Editing a minibinder against a Micrococcales helix-turn-helix regulator

The target is a helix-turn-helix transcriptional regulator from Micrococcales, and the sequence used here may be just one domain of it. The binding site lies mostly on short helices, with neighboring loops at its edges, and mixes small polar side chains with aliphatic and basic ones. The binder is a helical miniprotein of 91 residues. All structures and binding effects described here come from prediction, and none has been measured.

Target sequence: MPDSSTTPRGRTGRGDAPSPIRCHLDEVLAARGMTLTELSREAGISVTNLSLLKNNHVRAIRYSTLEALCRVLDCQPGDLLTHLADGEDPA

Starting binder sequence: GPAEREAAAVAELRSEIRQFVTELGEMRPELDMSDMRDATSAVGTILELISEFSSRISEANAKRLLEEGLDGLKEIPGSTEEIVQAALAAQ

Predicted structure:
């Protein structure tokens, strides 16, 4: 729904924009010293789709994709995806 | 030998970059090359791919493949020479 709106609105004259889901794949990869192509090969997910995911360009993620990432990266879904609540700005 | 190993690495990297650029150009509404943040993500991914291969290819080949990838990005609808160069400078 957000289009060219400049910022998420507070509670004043406009309702809050939906909070983004943040993907932490880039941090998880860095922590493990794993490259994009290595993850792509081991998880069976294209570099393009991994790039879109890690740069927060996707609107959906399949459970099978999430399972493959968690298995290969030895992590939980919550390590990969978090929700920024309304009114929370990165500090 | 060494030349054959480098040629194989160059071919692999070229294939990865071409696949990425092709898939971005194929109706990927998640990414809009006229948007600076999206263009920055696309260029950043090409640089990540090149970085993964940096120990297996010469600097001359890395530069050639970077230019090939950037040229490919410039052909994607919404993309321009100017936005691709700005995205590269933002790295």
């Amino acid at each position: 729904m957000p289009d060219s709106s400049t910022t998420p609105r507070g509670r004043t004259g406009r309702g809050d924009a939906p909070s983004p889901i943040r993907c932490h794949l880039d941090e998880v990869l860095a922590a493990r010293g794993m490259t994009l192509t290595e993850l792509s090969r081991e998880a069976g997910i294209s570099v393009t789709n991994l790039s879109l995911l890690k740069n927060n360009h996707v609107r959906a993620i399949r459970y099978s994709t999430l399972e493959a990432l968690c298995r290969v990266l030895d992590c939980q879904p919550g390590d990969l995806l978090t929700h920024l609540a309304d009114g929370e700005d990165p500090a | 030998g060494p030349a054959e190993r480098e040629a194989a690495a160059v071919a692999e990297l070229r294939s990865e970059i071409r696949q990425f650029v092709t898939e971005l150009g194929e109706m990927r509404p998640e990414l809009d090359m006229s948007d600076m943040r999206d263009a920055t993500s696309a260029v950043g991914t090409i640089l990540e791919l090149i970085s993964e291969f940096s120990s297996r290819i010469s600097e001359a080949n890395a530069k050639r493949l970077l230019e090939e990838g950037l040229d490919g990005l410039k052909e994607i609808p919404g993309s321009t020479e100017e936005i691709v160069q700005a995205a590269l400078a933002a790295q």

In the starting model, binder helix 1 sets F20 and E23 against target T48, while its E12 forms a salt bridge with target R41. From the following loop, binder L31 rests on target L52. Helix 2 runs across the site, with binder D38 and S41 at the end formed by target N55 and H57, binder T45 on target S51, and binder E48, L49 and E52 reaching target K54, V47 and the stretch from T35 to T37. Each trial makes one edit to the reference, meaning the best design so far, and is judged against it.

The first trial is L49D, in binder helix 2, where the leucine packs against target V47. The edit is predicted to impair binding severely. No reliable pose emerges for the variant, so there are no new contacts to read. Leucine against valine is an ordinary hydrophobic pairing, and aspartate both shortens the side chain and puts a charge beside a group that cannot compensate for lost water. That probably accounts for the result, although aspartate is also a poor helix former. The starting design remains the reference.

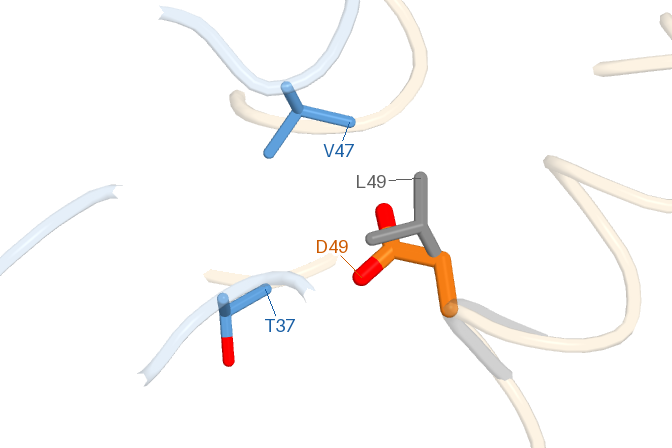
L49D near target T37 and V47, with the variant overlaid on the earlier pose and the old side chain in gray, the new one in orange and target residues in blue. Here and below, any dashes link polar atoms that lie close in one sampled model; a bond that most other predictions lack is treated as absent in the text.

Trial 2 makes E23L in helix 1. The binder's glutamate both hydrogen bonds to target T48 and packs against it. Predicted affinity falls sharply, and the model cannot place the binder with confidence. Threonine offers a methyl group and a hydroxyl, and leucine can suit only the methyl. The likely cost is a hydroxyl left without its partner, so the glutamate stays.

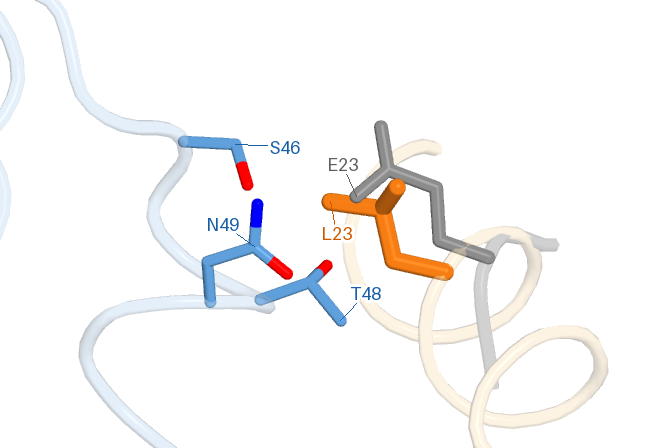
E23L beside target S46, T48 and N49, with the variant superposed on the earlier pose.

A turn further along helix 1, trial 3 introduces M27Q at a methionine with no consistent target contact in the reference. The change is predicted to be strongly deleterious. The glutamine only grazes target T48, N49 and L52, and binder D38 loses its packing against target H57. An amide may be poorly suited to the space beside L52, or the methionine may help support the binder's own fold. In either case, the edit is dropped.

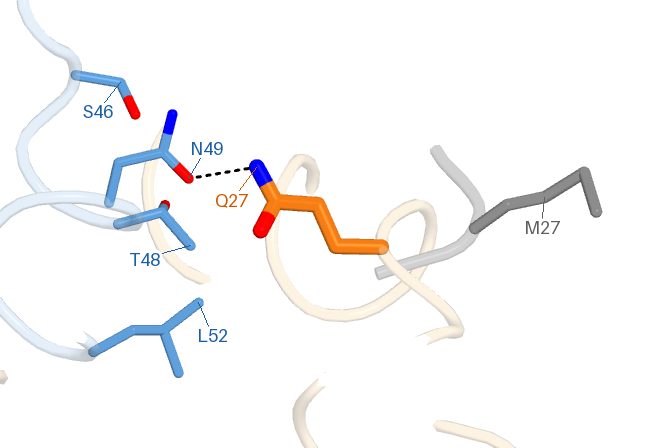
M27Q with target S46, T48, N49 and L52.

Trial 4 turns to E52Y in helix 2. This glutamate packs on target T35 and T37, hydrogen bonds to both, and also accepts hydrogen bonds from the backbone of target L36 and T37. The tyrosine is predicted to weaken binding greatly, and it leaves no dependable pose. Backbone amides exposed at the start of a helix, with threonine hydroxyls alongside, make a natural seat for a carboxylate. A bulky, neutral ring with a single hydroxyl presumably cannot reproduce that arrangement, and E52 is kept.

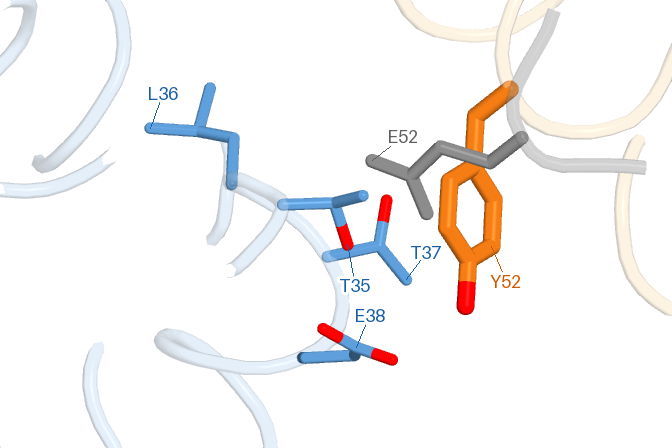
E52Y beside target T35, L36, T37 and E38.

In trial 5 the edit is E48H, at the helix 2 glutamate that forms a salt bridge with target K54. A large drop in affinity is predicted, with the binder's placement becoming uncertain. Histidine is mostly uncharged at neutral pH and would be a poor counterpart for the lysine, so loss of the charge pair is the simplest explanation. The reference is unchanged.

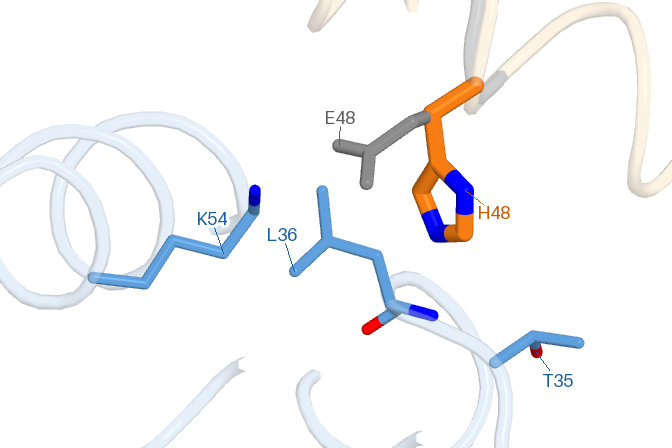
E48H near target T35, L36 and K54, with the variant overlaid on the earlier pose.

Trial 6 tests L24I in helix 1, where the binder's leucine only brushes target T48 and L52. The swap is predicted to impair binding markedly. Isoleucine keeps a faint contact with T48 alone, a difference too small to explain the outcome. Its branch sits closer to the backbone, which might disturb the helix or its packing within the binder. The leucine is retained.

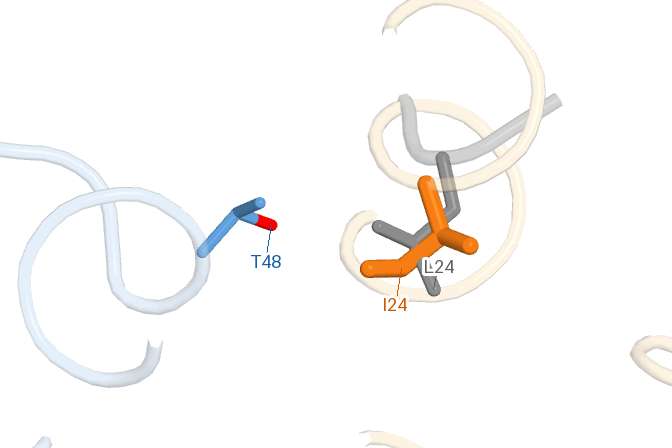
L24I next to target T48, with the old binder superposed on the new pose.

Trial 7 shortens a helix 1 side chain with E16D. The glutamate there makes glancing contact with target T37 and V47. Predicted affinity falls steeply. The aspartate has no persistent target contact, and some distance away binder S41 loses its hydrogen bond to target H57. Since the charge is the same, the likely causes are shorter reach and aspartate's weaker preference for helices, perhaps altering how the whole binder sits. E16 stays.

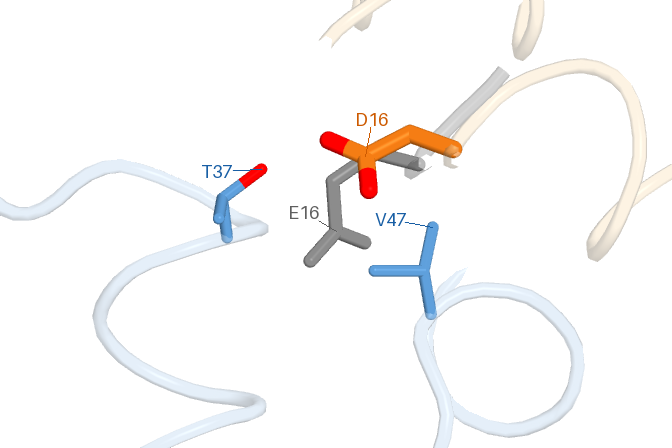
E16D with target T37 and V47.

Trial 8 returns to the binder glutamate paired with target K54, this time as E48K. The edit is predicted to be highly deleterious, and no convincing pose is found. Lysine would put a positive charge opposite another, but histidine also fares badly without reversing the charge. What the variants share is the missing carboxylate, which suggests that the salt bridge itself matters. The glutamate is kept.

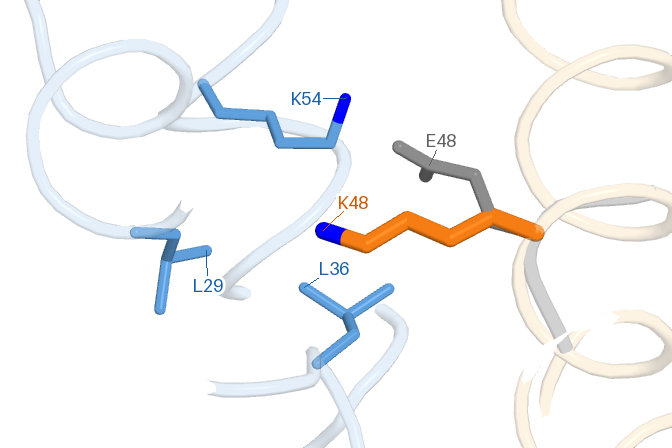
E48K near target L29, L36 and K54, with the variant laid over the earlier pose.

Trial 9 makes R64E in binder helix 3, at an arginine with no regular contact with the target. This is predicted to improve binding. The glutamate also stays clear of the target, so the contacts offer no explanation. A more negative binder may suit a site bearing arginines and a lysine, or the edit may settle the binder's own helix. R64E is carried forward, and this design becomes the reference.

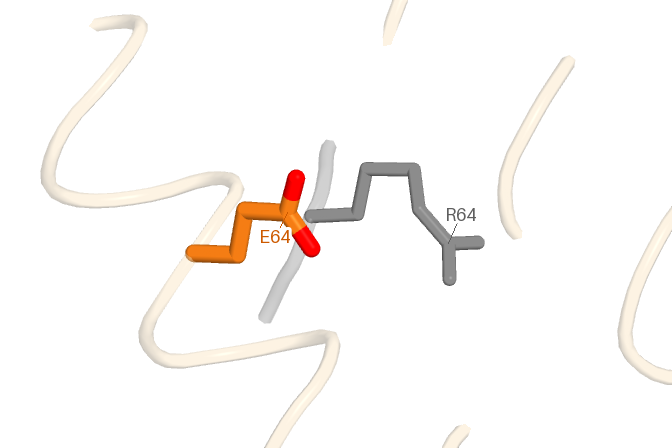
R64E, with no target residue near enough to show.

Trial 10 is D32E, in the loop between binder helices 1 and 2, where the aspartate has no lasting target contact. Binding is predicted to weaken substantially. The glutamate gains no contact, while the distant salt bridge between binder E12 and target R41 disappears. Aspartate often shapes a loop by hydrogen bonding to nearby backbone, and a longer side chain might upset that, though the contacts do not establish the cause. The edit is set aside.

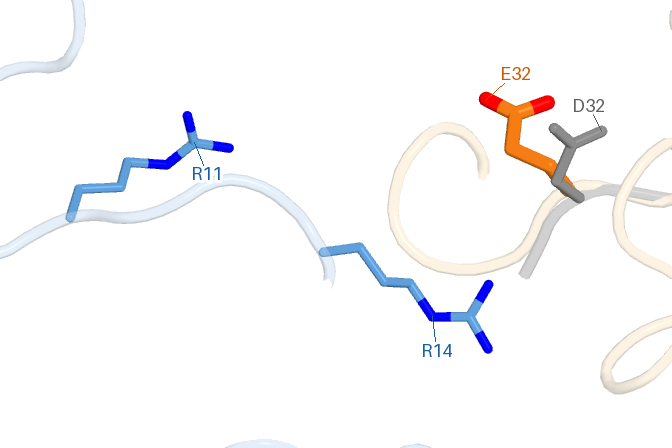
D32E with target R11 and R14.

In the same loop, trial 11 makes E30F at a glutamate that just brushes target H57. Predicted affinity falls, though less steeply than with D32E. The phenylalanine touches H57 just as lightly, so it seems to give up a well-solvated charge without finding a surface to pack on. E30 remains.

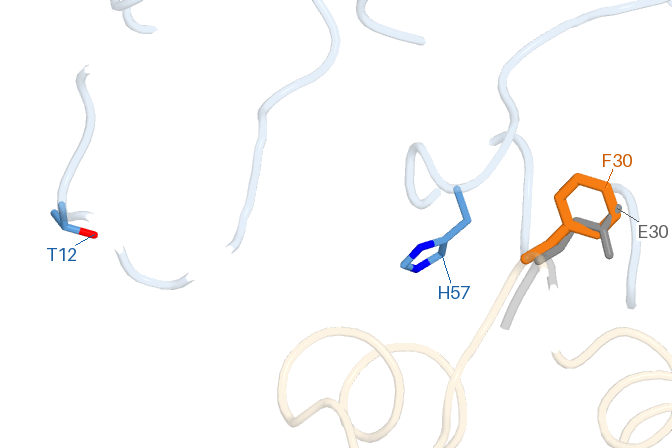
E30F near target T12 and H57.

Trial 12 changes the next loop residue with L31H. In the reference, this leucine packs against target L52 and H57. The edit is predicted to be neutral. Histidine keeps the packing on L52 but not on H57, while binder L24 and M27 now pack on target T48 and binder R37 on target D16. These gains may offset the loss, and the position evidently has room for a more polar ring. With no predicted advantage, the edit is not adopted.

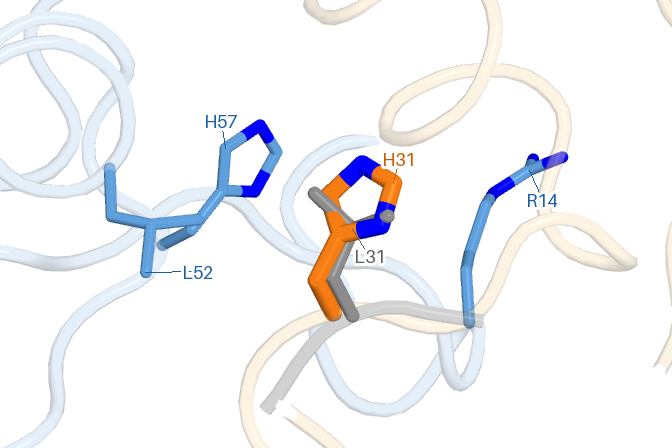
L31H with target R14, L52 and H57.

Trial 13 trims the loop with R28A, at an arginine that makes no stable contact with the target. The edit is predicted to impair binding. Alanine makes no contact either, so the interface does not account for the change, and the arginine may instead help hold the loop in shape. This removal of a positive charge also cautions against reading R64E as a simple matter of net charge. R28 is kept.

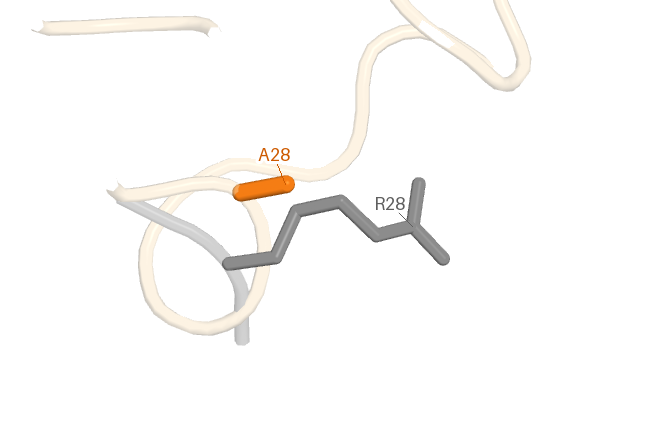
R28A, with the old binder superposed on the new pose and no target residue close enough to draw.

Trial 14 places S41F in helix 2. The binder's serine packs against target N55 and H57 and hydrogen bonds to H57. The substitution is predicted to strengthen binding. The ring gives up that hydrogen bond but retains the packing on N55 and H57 and extends it to target S51 and L52. Elsewhere, binder T45 stops packing on S51, and binder E48 loses both its packing on target L36 and an unfavorable approach to target D26. Most likely the phenylalanine fills a space that serine leaves open, perhaps helped by the eased repulsion. The design with R64E and S41F is now the reference.

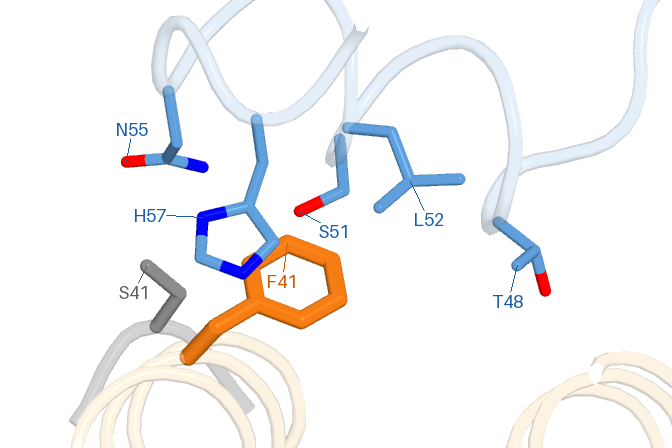
S41F among target T48, S51, L52, N55 and H57.

Trial 15 makes A11E in helix 1, at an alanine that does not regularly touch the target. Predicted affinity is essentially unchanged. The glutamate finds no partner, as would fit a position facing solvent, and extra negative charge brings no evident benefit here. The edit is not carried forward.

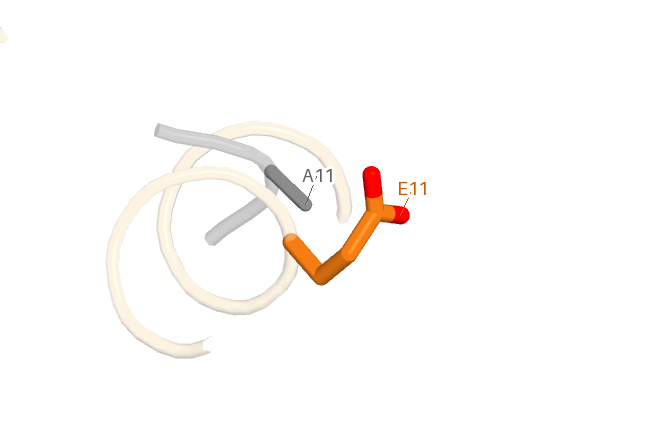
A11E, with no target residue near enough to show.

Trial 16 applies E23L to the reference that carries R64E and S41F, where the glutamate still hydrogen bonds to and packs on target T48. Once again the edit is predicted to be strongly deleterious. The pose shifts, and the leucine merely skims target T48 and L52. Binder M27 picks up packing on target P8, and binder E30 on target G10 and R11. Meanwhile the salt bridge from binder E12 to target R41 is lost, along with the packing of binder E16 on target T37 and binder L31 on target L52. The agreement with trial 2 suggests that the polar contact with T48 helps fix the binder's position. The reference stands.

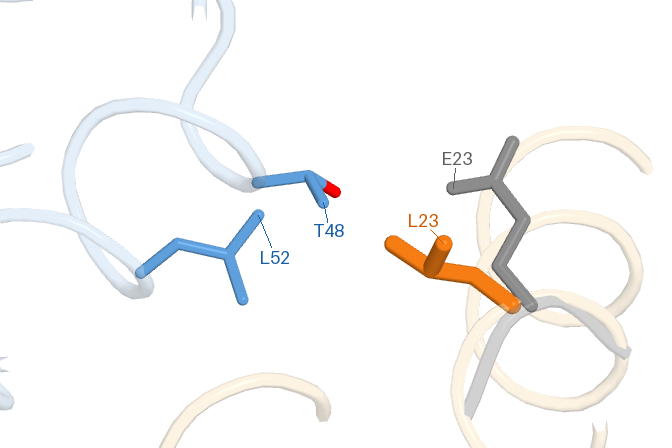
E23L beside target T48 and L52, with the old binder superposed on the new pose.

The best design overall carries R64E and S41F. It is predicted to bind much more strongly than the starting design, and its interface is modelled with confidence. In that model, binder M27 packs on target T48 and L52, and binder D38 forms a salt bridge with target R14 and a hydrogen bond to target H57.

Final binder sequence: GPAEREAAAVAELRSEIRQFVTELGEMRPELDMSDMRDATFAVGTILELISEFSSRISEANAKELLEEGLDGLKEIPGSTEEIVQAALAAQ

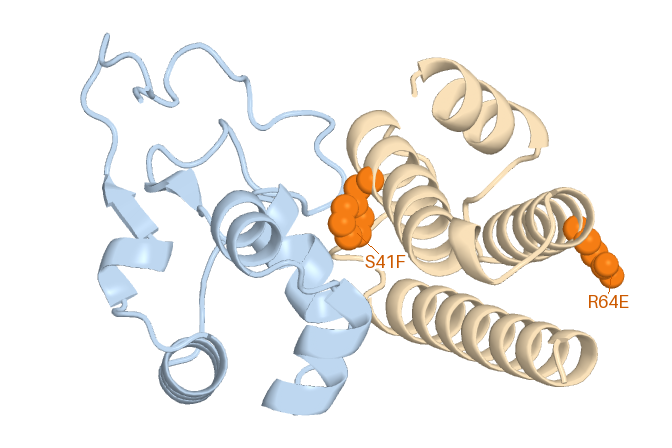
The whole final complex, with the target in pale blue, the binder in pale orange and the side chains that differ from the start as orange spheres.

The predictions favor a binder that meets this target with well-placed carboxylates around nonpolar packing. They favor glutamate at binder position 23 for target T48, at 48 for target K54, and at 52 for the backbone and hydroxyls of target T35 to T37. Binder position 49 does better with leucine against target V47 than with a charge, and position 41 does better with phenylalanine spanning target S51, L52, N55 and H57 than with serine. Position 31 accepts either leucine or histidine against target L52. Binder E12, F20, D38 and T45 also contribute contacts, but no edit tests what they need.

Away from the main contacts, the predictions favor glutamate at binder position 64, for reasons that remain unclear, and leaving binder E16, L24, M27, R28, E30 and D32 as they are. They argue against replacing the paired carboxylates, against adding a hydrophobic ring where it has little to pack on, and against assuming that a conservative edit at a lightly contacting position is harmless.